# Reshaping a nanobody's interface with a TetR-type protein

The surface this nanobody covers is a patch of helices and adjoining loops on an HTH tetR-type domain-containing protein. It mixes aromatic and aliphatic side chains with charged ones.

Target sequence: MPTPESEPARPHRLPAAEGVTGPVPGTGPGGAAQPVRALADRKRQPSGDEARGRAMRAAISAIAEKGTAAVRMSDIAARAGMSTGHILYHFGKKDRLLLEVLAWSEADLGARFQQAADEAASPAEKLALFVRYYLPRHQGDERYALWTQVLAQRHDDAGRHLLTALSDAWEERLEAILREGQALGRFAAVDPSEFVIRAVAMLNGLSGDVMFGRSRWQHASAHSFALSALERELRPGGRA

Starting nanobody: EVQLVESGGGLVQAGGSLRLSCVASGIIANLYFMAWYRQPPGNERDWVATIYNDIIVYADSVKGRFTVSRDNAKNTLYLQMNSLEPEDTATYYCWDNDREIWGQGTLVTVSS

Computed backbone of the complex, before any changes:
């Protein structure tokens, strides 16, 4: 009873690829705080969102330096070259800003994952990429900390549904990898929905262990441990 | 000071379509984190859809029939409603999540 009935489900954890979340410096597109729409629609003129983009990049930079607990709206304003009142008008208080920083960074990280997955040679490589992007890379992973803090906040309906959509996006990516592998005869014919539920539950549990320094395996083995379990379940053939 | 004004409601027969508009005005009007809600007669306000940047989420009851879109040049959020059913009869509101303000609403009536 300690899982979904007693607490909000823990969020999807991206692998701490290169040790950064979304728009902060890392493997993502130029480290820029570009929304997913802007990436998909690169030929468009810049929207009236340029001030918002600066505020998001400033917020991510400030969080990376100070952590979610210590960062203040005035820190973000100073880095963005904006007044504190201007930041508050766009985002409201810190808690609302953190939700929007999470949404932006998750969209960027999802785009980076998809770009890497499009270059992968096989569904098995895509699965390995998924596990790498999903799990935290180390104790103190800022992305996992941000997820945890945002999930602990109260949200109105619009915010709750946004959070659900961010989690669902990672489940959909995993399901797409599974379906591709099954269509190619590379993965066993397991029920996709049930597989995703089991896989995400295991990955979330392992993410917690990584974040709290409870390595009952070596650090690299958290990823290899998870991947081995998933690959064993997906092995095709009559051994079942 | 941001204001939201919905329009485009009216009477339509079942199976018909309507497009609602929500025009945002004010110095720093943006449609980044917005939602559509509806209030059926005599009932509580129900969530219909959320838009955050390019992420759009729909209530199950409207998926495949309703589409949200945005025109940043006009500071307008749209709700395209197709295949309307009598249970879609409601006052429709837009909601600015960042500033926690409602529009005035626009009535949609779907006759059988």
């Amino acid at each position: 009873m300690p899982t979904p009935e007693s607490e909000p489900a823990r969020p999807h954890r991206l692998p701490a690829a290169e040790g950064v979340t979304g728009p902060v410096p890392g493997t993502g597109p130029g480290g820029a705080a570009q929304p997913v729409r802007a990436l998909a629609d690169r030929k468009r003129q810049p929207s009236g969102d340029e001030a918002r983009g600066r505020a998001m990049r400033a917020a991510i930079s400030a969080i990376a330096e100070k952590g979610t607990a210590a960062v203040r709206m005035s820190d973000i304003a100073a880095r963005a070259g904006m007044s504190t009142g201007h930041i508050l008008y766009h985002f409201g208080k810190k808690d609302r800003l953190l939700l929007e920083v999470l949404a932006w960074s998750e969209a960027d990280l999802g785009a980076r994952f998809q770009q890497a997955a499009d270059e992968a040679a096989s569904p098995a490589e895509k699965l390995a990429l998924f596990v790498r992007y999903y799990l935290p890379r180390h104790q103190g992973d800022e992305r996992y900390a941000l997820w945890t803090q945002v999930l602990a906040q109260r949200h109105d309906d619009a915010g709750r549904h946004l959070l659900t959509a961010l989690s669902d996006a990672w489940e959909e990516r995993l399901e797409a990898i599974l379906r591709e592998g099954q269509a190619l005869g590379r993965f066993a014919a397991v029920d996709p929905s049930e597989f995703v539920i089991r896989a995400v539950a295991m990955l979330n549990g392992l993410s917690g262990d990584v974040m709290f320094g409870r390595s009952r395996w070596q650090h690299a083995s958290a990823h290899s441990f998870a991947l081995s379990a998933l690959e064993r379940e997906l092995r095709p053939g009559g051994r079942a | 000071e941001v204001q939201l004004v919905e329009s485009g409601g009216g009477l339509v027969q079942a199976g018909g379509s309507l497009r609602l508009s929500c025009v945002a005005s004010g110095i720093i009007a943006n449609l980044y984190f917005m939602a559509w809600y509806r209030q059926p007669p005599g009932n509580e306000r129900d969530w219909v859809a959320t838009i955050y940047n390019d992420i759009i989420v729909y209530a199950d009851s409207v998926k495949g029939r309703f589409t949200v879109s945005r025109d940043n040049a006009k500071n307008t959020l749209y709700l395209q409603m197709n295949s309307l059913e009598p249970e879609d009869t409601a006052t429709y509101y837009c909601w600015d999540n960042d500033r926690e303000i409602w529009g005035q609403g626009t009535l949609v009536t779907v006759s059988s």

Every structure here is predicted, and every statement about binding is computed from those structures rather than measured. Residues are numbered sequentially along each chain, without an antibody numbering scheme. All substitutions are in the binder, whose variable loops are CDR1, CDR2 and CDR3. Each design is built from, and compared with, the best design so far.

## Design 1: D54E, I56K, D98S

Together, D54E and I56K in CDR2 and D98S in CDR3 are predicted to strengthen binding. The starting nanobody cannot be placed reliably on the target, so there are no earlier contacts to compare. Binder Ser98 now rests against target Phe91 and hydrogen-bonds to target Glu100, while binder Glu54 and Lys56 make no consistent contact.

Removing a negative charge beside a glutamate plausibly helps, though the serine is not tested alone. All three substitutions are carried forward.

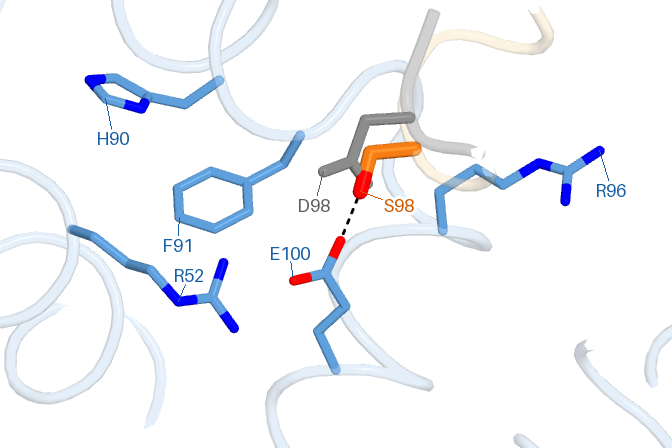
D98S near target Arg52, Phe91 and Glu100, with the old side chain gray, the new one orange and target residues blue. Only one of the repeated predictions is pictured each time, with dashes for its possible hydrogen bonds; the discussion ignores those that don't recur across predictions.

## Design 2: I55L, V57G, S98R

Combining I55L and V57G in CDR2 with S98R is predicted to weaken binding greatly, and no reliable pose remains. Previously, binder Ile55 lay against target Leu162, and binder Val57 grazed target His161 and Ala165. Glycine may loosen CDR2, or arginine may be too long for the serine's site. Design 1 stays in place.

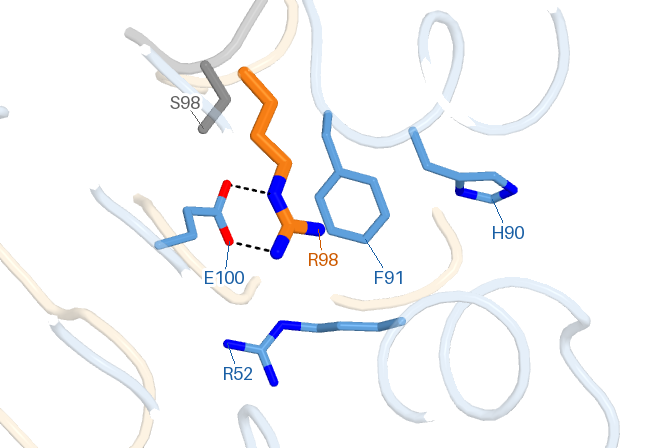
S98R with target Arg52, His90, Phe91 and Glu100.

## Design 3: I28V, S98V

Weaker binding is predicted for I28V in CDR1 paired with S98V. Binder position 28 brushes target Tyr89 either way. Binder Val98 keeps the contact with target Phe91 but has no hydroxyl to bond with target Glu100, a plausible cost. The nanobody shifts and gains hydrogen bonds to target Asp49 and Asp156, so new bonds alone do not guarantee progress. Neither substitution is kept.

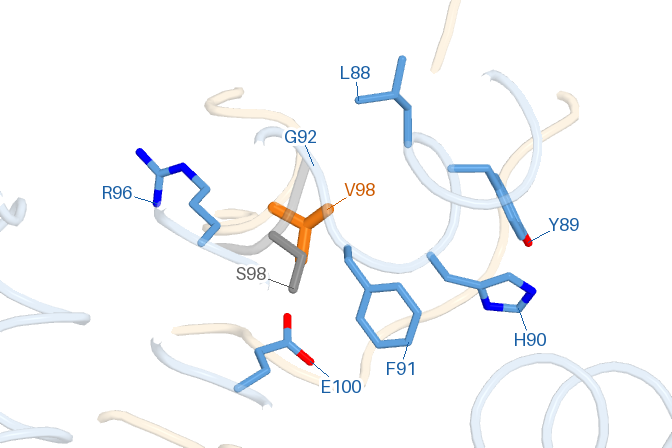
S98V among target residues including Phe91, Arg96 and Glu100.

## Design 4: I28N, N53L

I28N in CDR1 and N53L in CDR2 are jointly predicted to strengthen binding. Binder Asn53 had no stable partner, whereas leucine settles against target Trp104, whose broad ring suits a hydrophobic neighbor. Binder Asn28 lightly touches target His90 as well as Tyr89. Elsewhere, binder Trp47 and Thr50 gain contacts with target Ala158. The credit cannot be divided, and this becomes the best design so far.

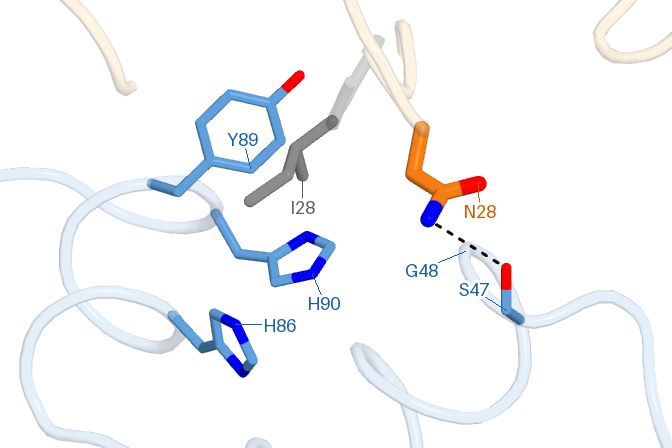
I28N beside target His86, Tyr89 and His90.

## Design 5: N97Y

On its own, N97Y in CDR3 is predicted to strengthen binding greatly. Binder Asn97 hydrogen-bonded to target Arg96 through both backbone and side chain. Tyrosine keeps the backbone bond and trades the other for packing against target Arg96, Leu99, Asp156 and Gly159. Its ring probably fills space between two stretches of the target that asparagine cannot span. N97Y joins the best design so far.

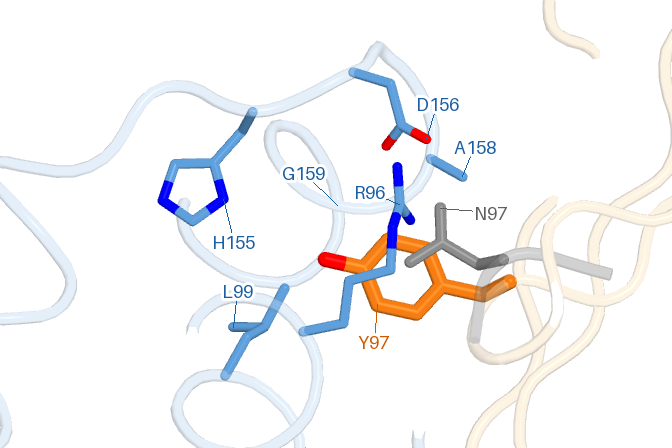
N97Y with target Arg96, Leu99, Asp156 and Gly159.

## Design 6: N28L

The CDR1 substitution N28L is predicted to weaken binding. In Design 5, binder Asn28 sits against target Tyr89. Leucine reaches target His90 too, but binder Asn30 loses its hydrogen bond to target Arg52. The extra packing may come at the price of disturbing the loop, and the asparagine stays.

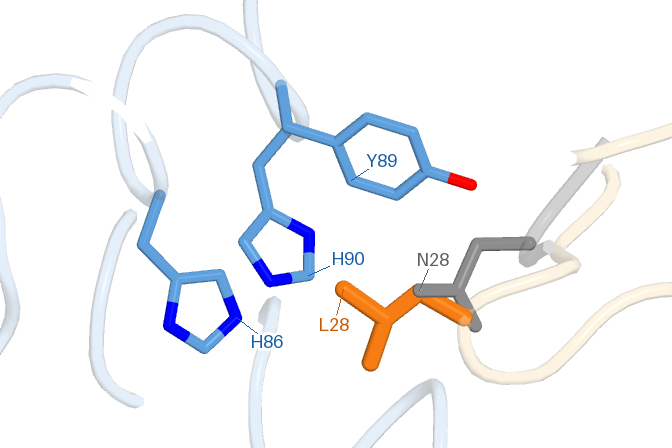
N28L next to target His86, Tyr89 and His90.

## Design 7: L53N, Y97I, S98G

With L53N, Y97I and S98G, predicted binding weakens sharply. The pose moves, and binder residue 53 leaves target Trp104 for a glancing contact with target Ala107. Binder Ile97 meets only target Ala158, while binder Gly98 gives up the serine's contacts with target Phe91 and Glu100. Any of these losses could contribute, and the set is discarded.

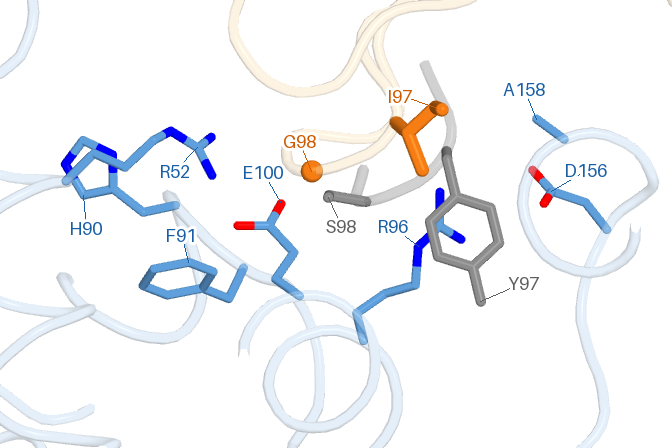
Y97I and S98G with target Phe91, Arg96, Glu100 and Ala158.

## Design 8: Y52K, L53M, W95R

Y52K and L53M in CDR2, with W95R in CDR3, are predicted to weaken binding severely, leaving no dependable pose. Binder Tyr52 had hydrogen-bonded to the backbone and side chain of target Glu100 while nestling against target Ala103, Trp104 and Leu162. Lysine is unlikely to do both jobs. However, binder Leu53 against target Trp104 and the lightly engaged binder Trp95 also change, so the cause is unresolved. All three are dropped.

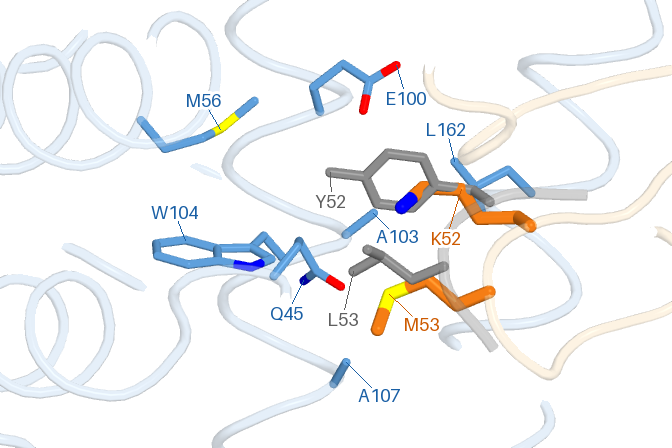
Y52K and L53M near target Glu100, Ala103, Trp104 and Leu162.

## Design 9: Y32M, S98N, R99K

Much weaker binding is predicted when Y32M in CDR1 accompanies S98N and R99K in CDR3. Binder Met32 keeps target Arg52 but loses target Asp49. Binder Lys99 still lies against target Tyr89, without arginine's hydrogen bond to its backbone. Binder Asn98 preserves the serine's contacts and adds target His90, which suggests that the trouble lies with the other two. None is retained.

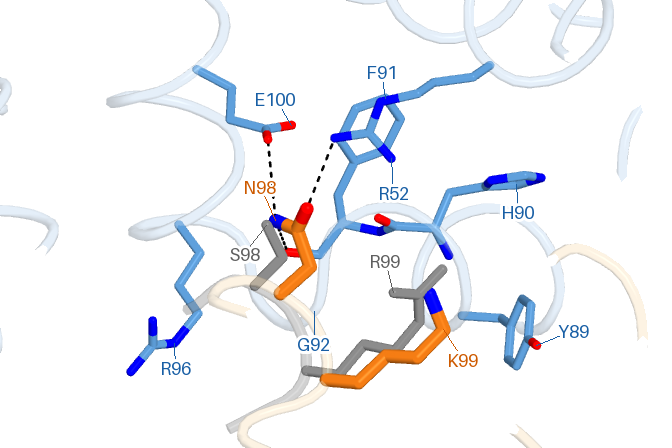
S98N and R99K with target Tyr89, His90, Phe91 and Glu100.

## Design 10: A35F

A35F, at the end of CDR1, is predicted to weaken binding greatly. Binder Ala35 only skimmed target Ala158, whereas phenylalanine presses on target Ala158, His161 and Leu162. The nanobody shifts, losing hydrogen bonds from its Asn30 and Tyr37 and the contact between its Trp47 and target Asp157. The ring probably acts as a wedge, and the alanine remains.

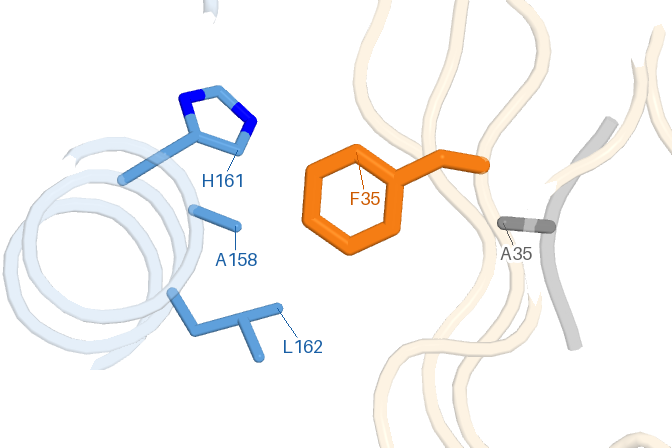
A35F facing target Ala158, His161 and Leu162.

## Design 11: Y32A, F33I, A35L

The CDR1 substitutions Y32A, F33I and A35L are together predicted to weaken binding. Binder residue 32 loses target Asp49, binder residue 33 loses target Leu99, and binder Leu35 leans on target Ala158. The altered pose gains hydrogen bonds to target Arg52 but sacrifices those made by binder Ile27, Asn30 and Tyr37. Both the missing rings and the added bulk at position 35 may matter. Design 5 is still the best design so far.

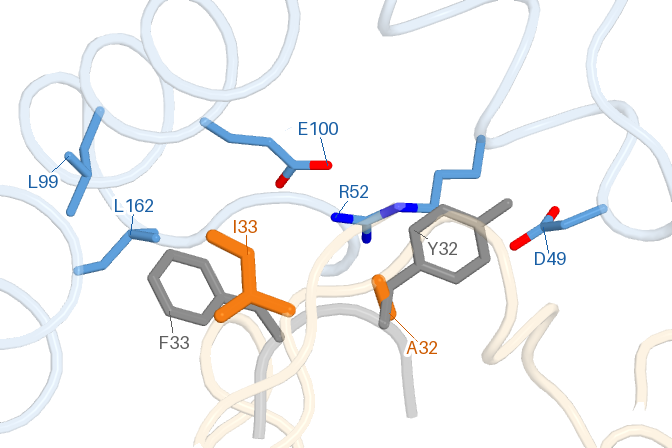
F33I and Y32A with target Asp49, Arg52, Leu99, Glu100 and Leu162.

## Design 12: R99Y

R99Y alone is predicted to weaken binding markedly. Binder Arg99 both lay against target Tyr89 and hydrogen-bonded to its backbone, whereas tyrosine merely grazes target His90. Binder Asn30, Thr50 and Ser98 lose contacts too. A rigid ring apparently cannot reproduce arginine's flexible reach and bonding geometry, so the substitution is set aside.

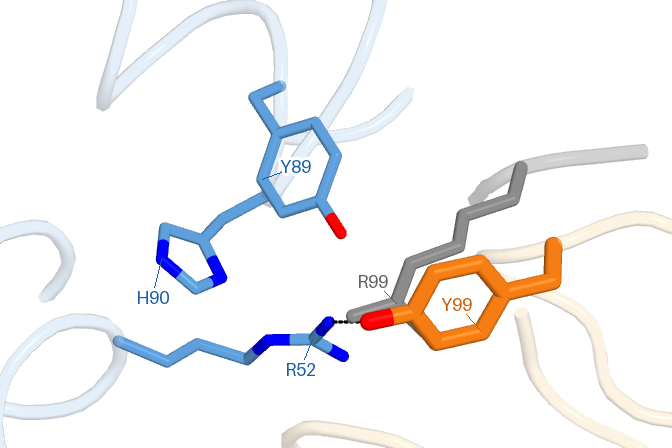
R99Y near target Arg52, Tyr89 and His90.

## Design 13: F33V, L53M, R99F

Predicted binding weakens greatly with F33V, L53M and R99F, one in each loop. Binder Val33 retains only target Leu162, and binder Met53 exchanges target Trp104 for Ala107. Binder Phe99 contacts target Tyr89 and His90, but its ring cannot donate a hydrogen bond. New CDR1 contacts with target Asp49 and Arg52 come alongside lost bonds from binder Ile27, Asn30 and Thr50. Nothing is carried forward.

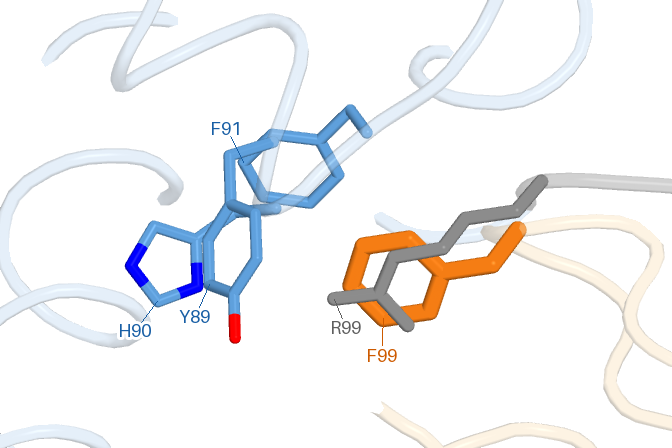
R99F beside target Tyr89, His90 and Phe91.

## Design 14: Y97Q, S98L, E100H

Changing CDR3 with Y97Q, S98L and E100H is predicted to weaken binding drastically, and the nanobody can no longer be placed with confidence. The binder gives up its Tyr97 ring, its Ser98 hydroxyl and the negative charge of its own Glu100, which formed a salt bridge with target Arg96. Their separate costs are unknown, and the original three residues stay.

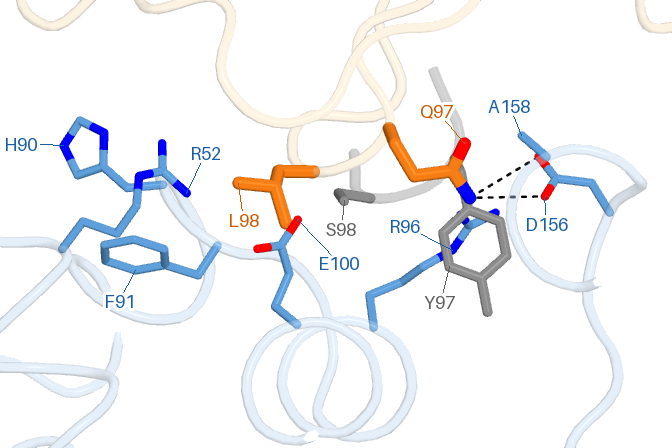
Y97Q and S98L with target Phe91, Arg96, Glu100 and Asp156.

## Design 15: R99W

R99W is predicted to weaken binding by a large margin and is not kept. Tryptophan lies against target Gly92 and Lys93 instead of Tyr89. As the pose shifts, binder Ile27 loses its backbone hydrogen bond to target Tyr89, and binder Ser98 leaves target Phe91. Lysine, tyrosine, phenylalanine and tryptophan all miss arginine's bond to the target backbone, suggesting that neither charge nor bulk is enough here.

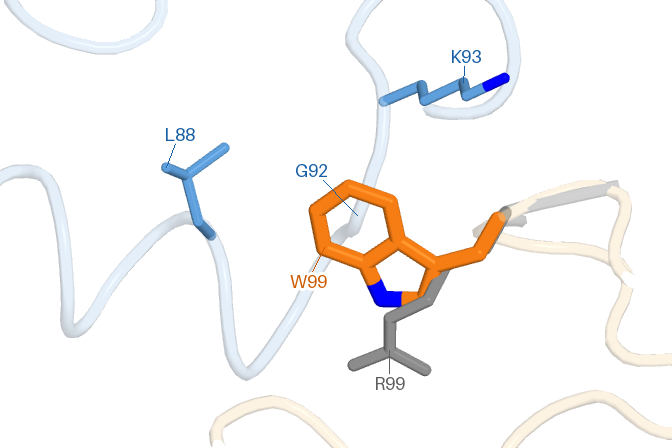
R99W with target Leu88, Gly92 and Lys93, the old binder overlaid on the new pose.

## The resulting nanobody: I28N, N53L, D54E, I56K, N97Y, D98S

Design 5 is the best overall. It has a confidently modelled interface and is predicted to bind far more strongly than the starting nanobody.

Final sequence: EVQLVESGGGLVQAGGSLRLSCVASGINANLYFMAWYRQPPGNERDWVATIYLEIKVYADSVKGRFTVSRDNAKNTLYLQMNSLEPEDTATYYCWDYSREIWGQGTLVTVSS

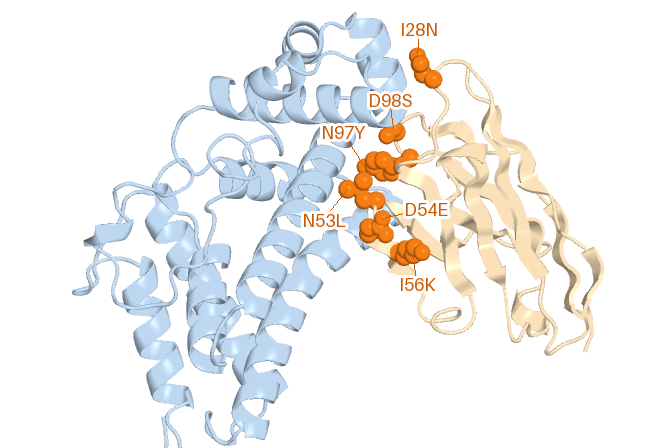
The final complex, with the target pale blue, the binder pale orange and side chains that differ from the start as orange spheres.

## What this target wants from a binder

The predictions most clearly favor two CDR3 residues: tyrosine at binder position 97, spanning target Arg96, Leu99, Asp156 and Gly159, and arginine at binder position 99, bonding to the backbone of target Tyr89. Single substitutions also support a small alanine at binder position 35, and asparagine over leucine at 28.

Evidence from combined substitutions is less direct. It favors binder Ser98 and Tyr52 as hydroxyl donors to target Glu100, hydrophobic binder Leu53 against target Trp104, and acidic binder Glu100 opposite target Arg96. Aromatic rings at binder positions 32 and 33 and aliphatic side chains at 55 and 57 also appear worth keeping.

The predictions argue against bulk at binder position 35, aromatic replacements at 99, and extra local packing that costs hydrogen bonds elsewhere in the interface.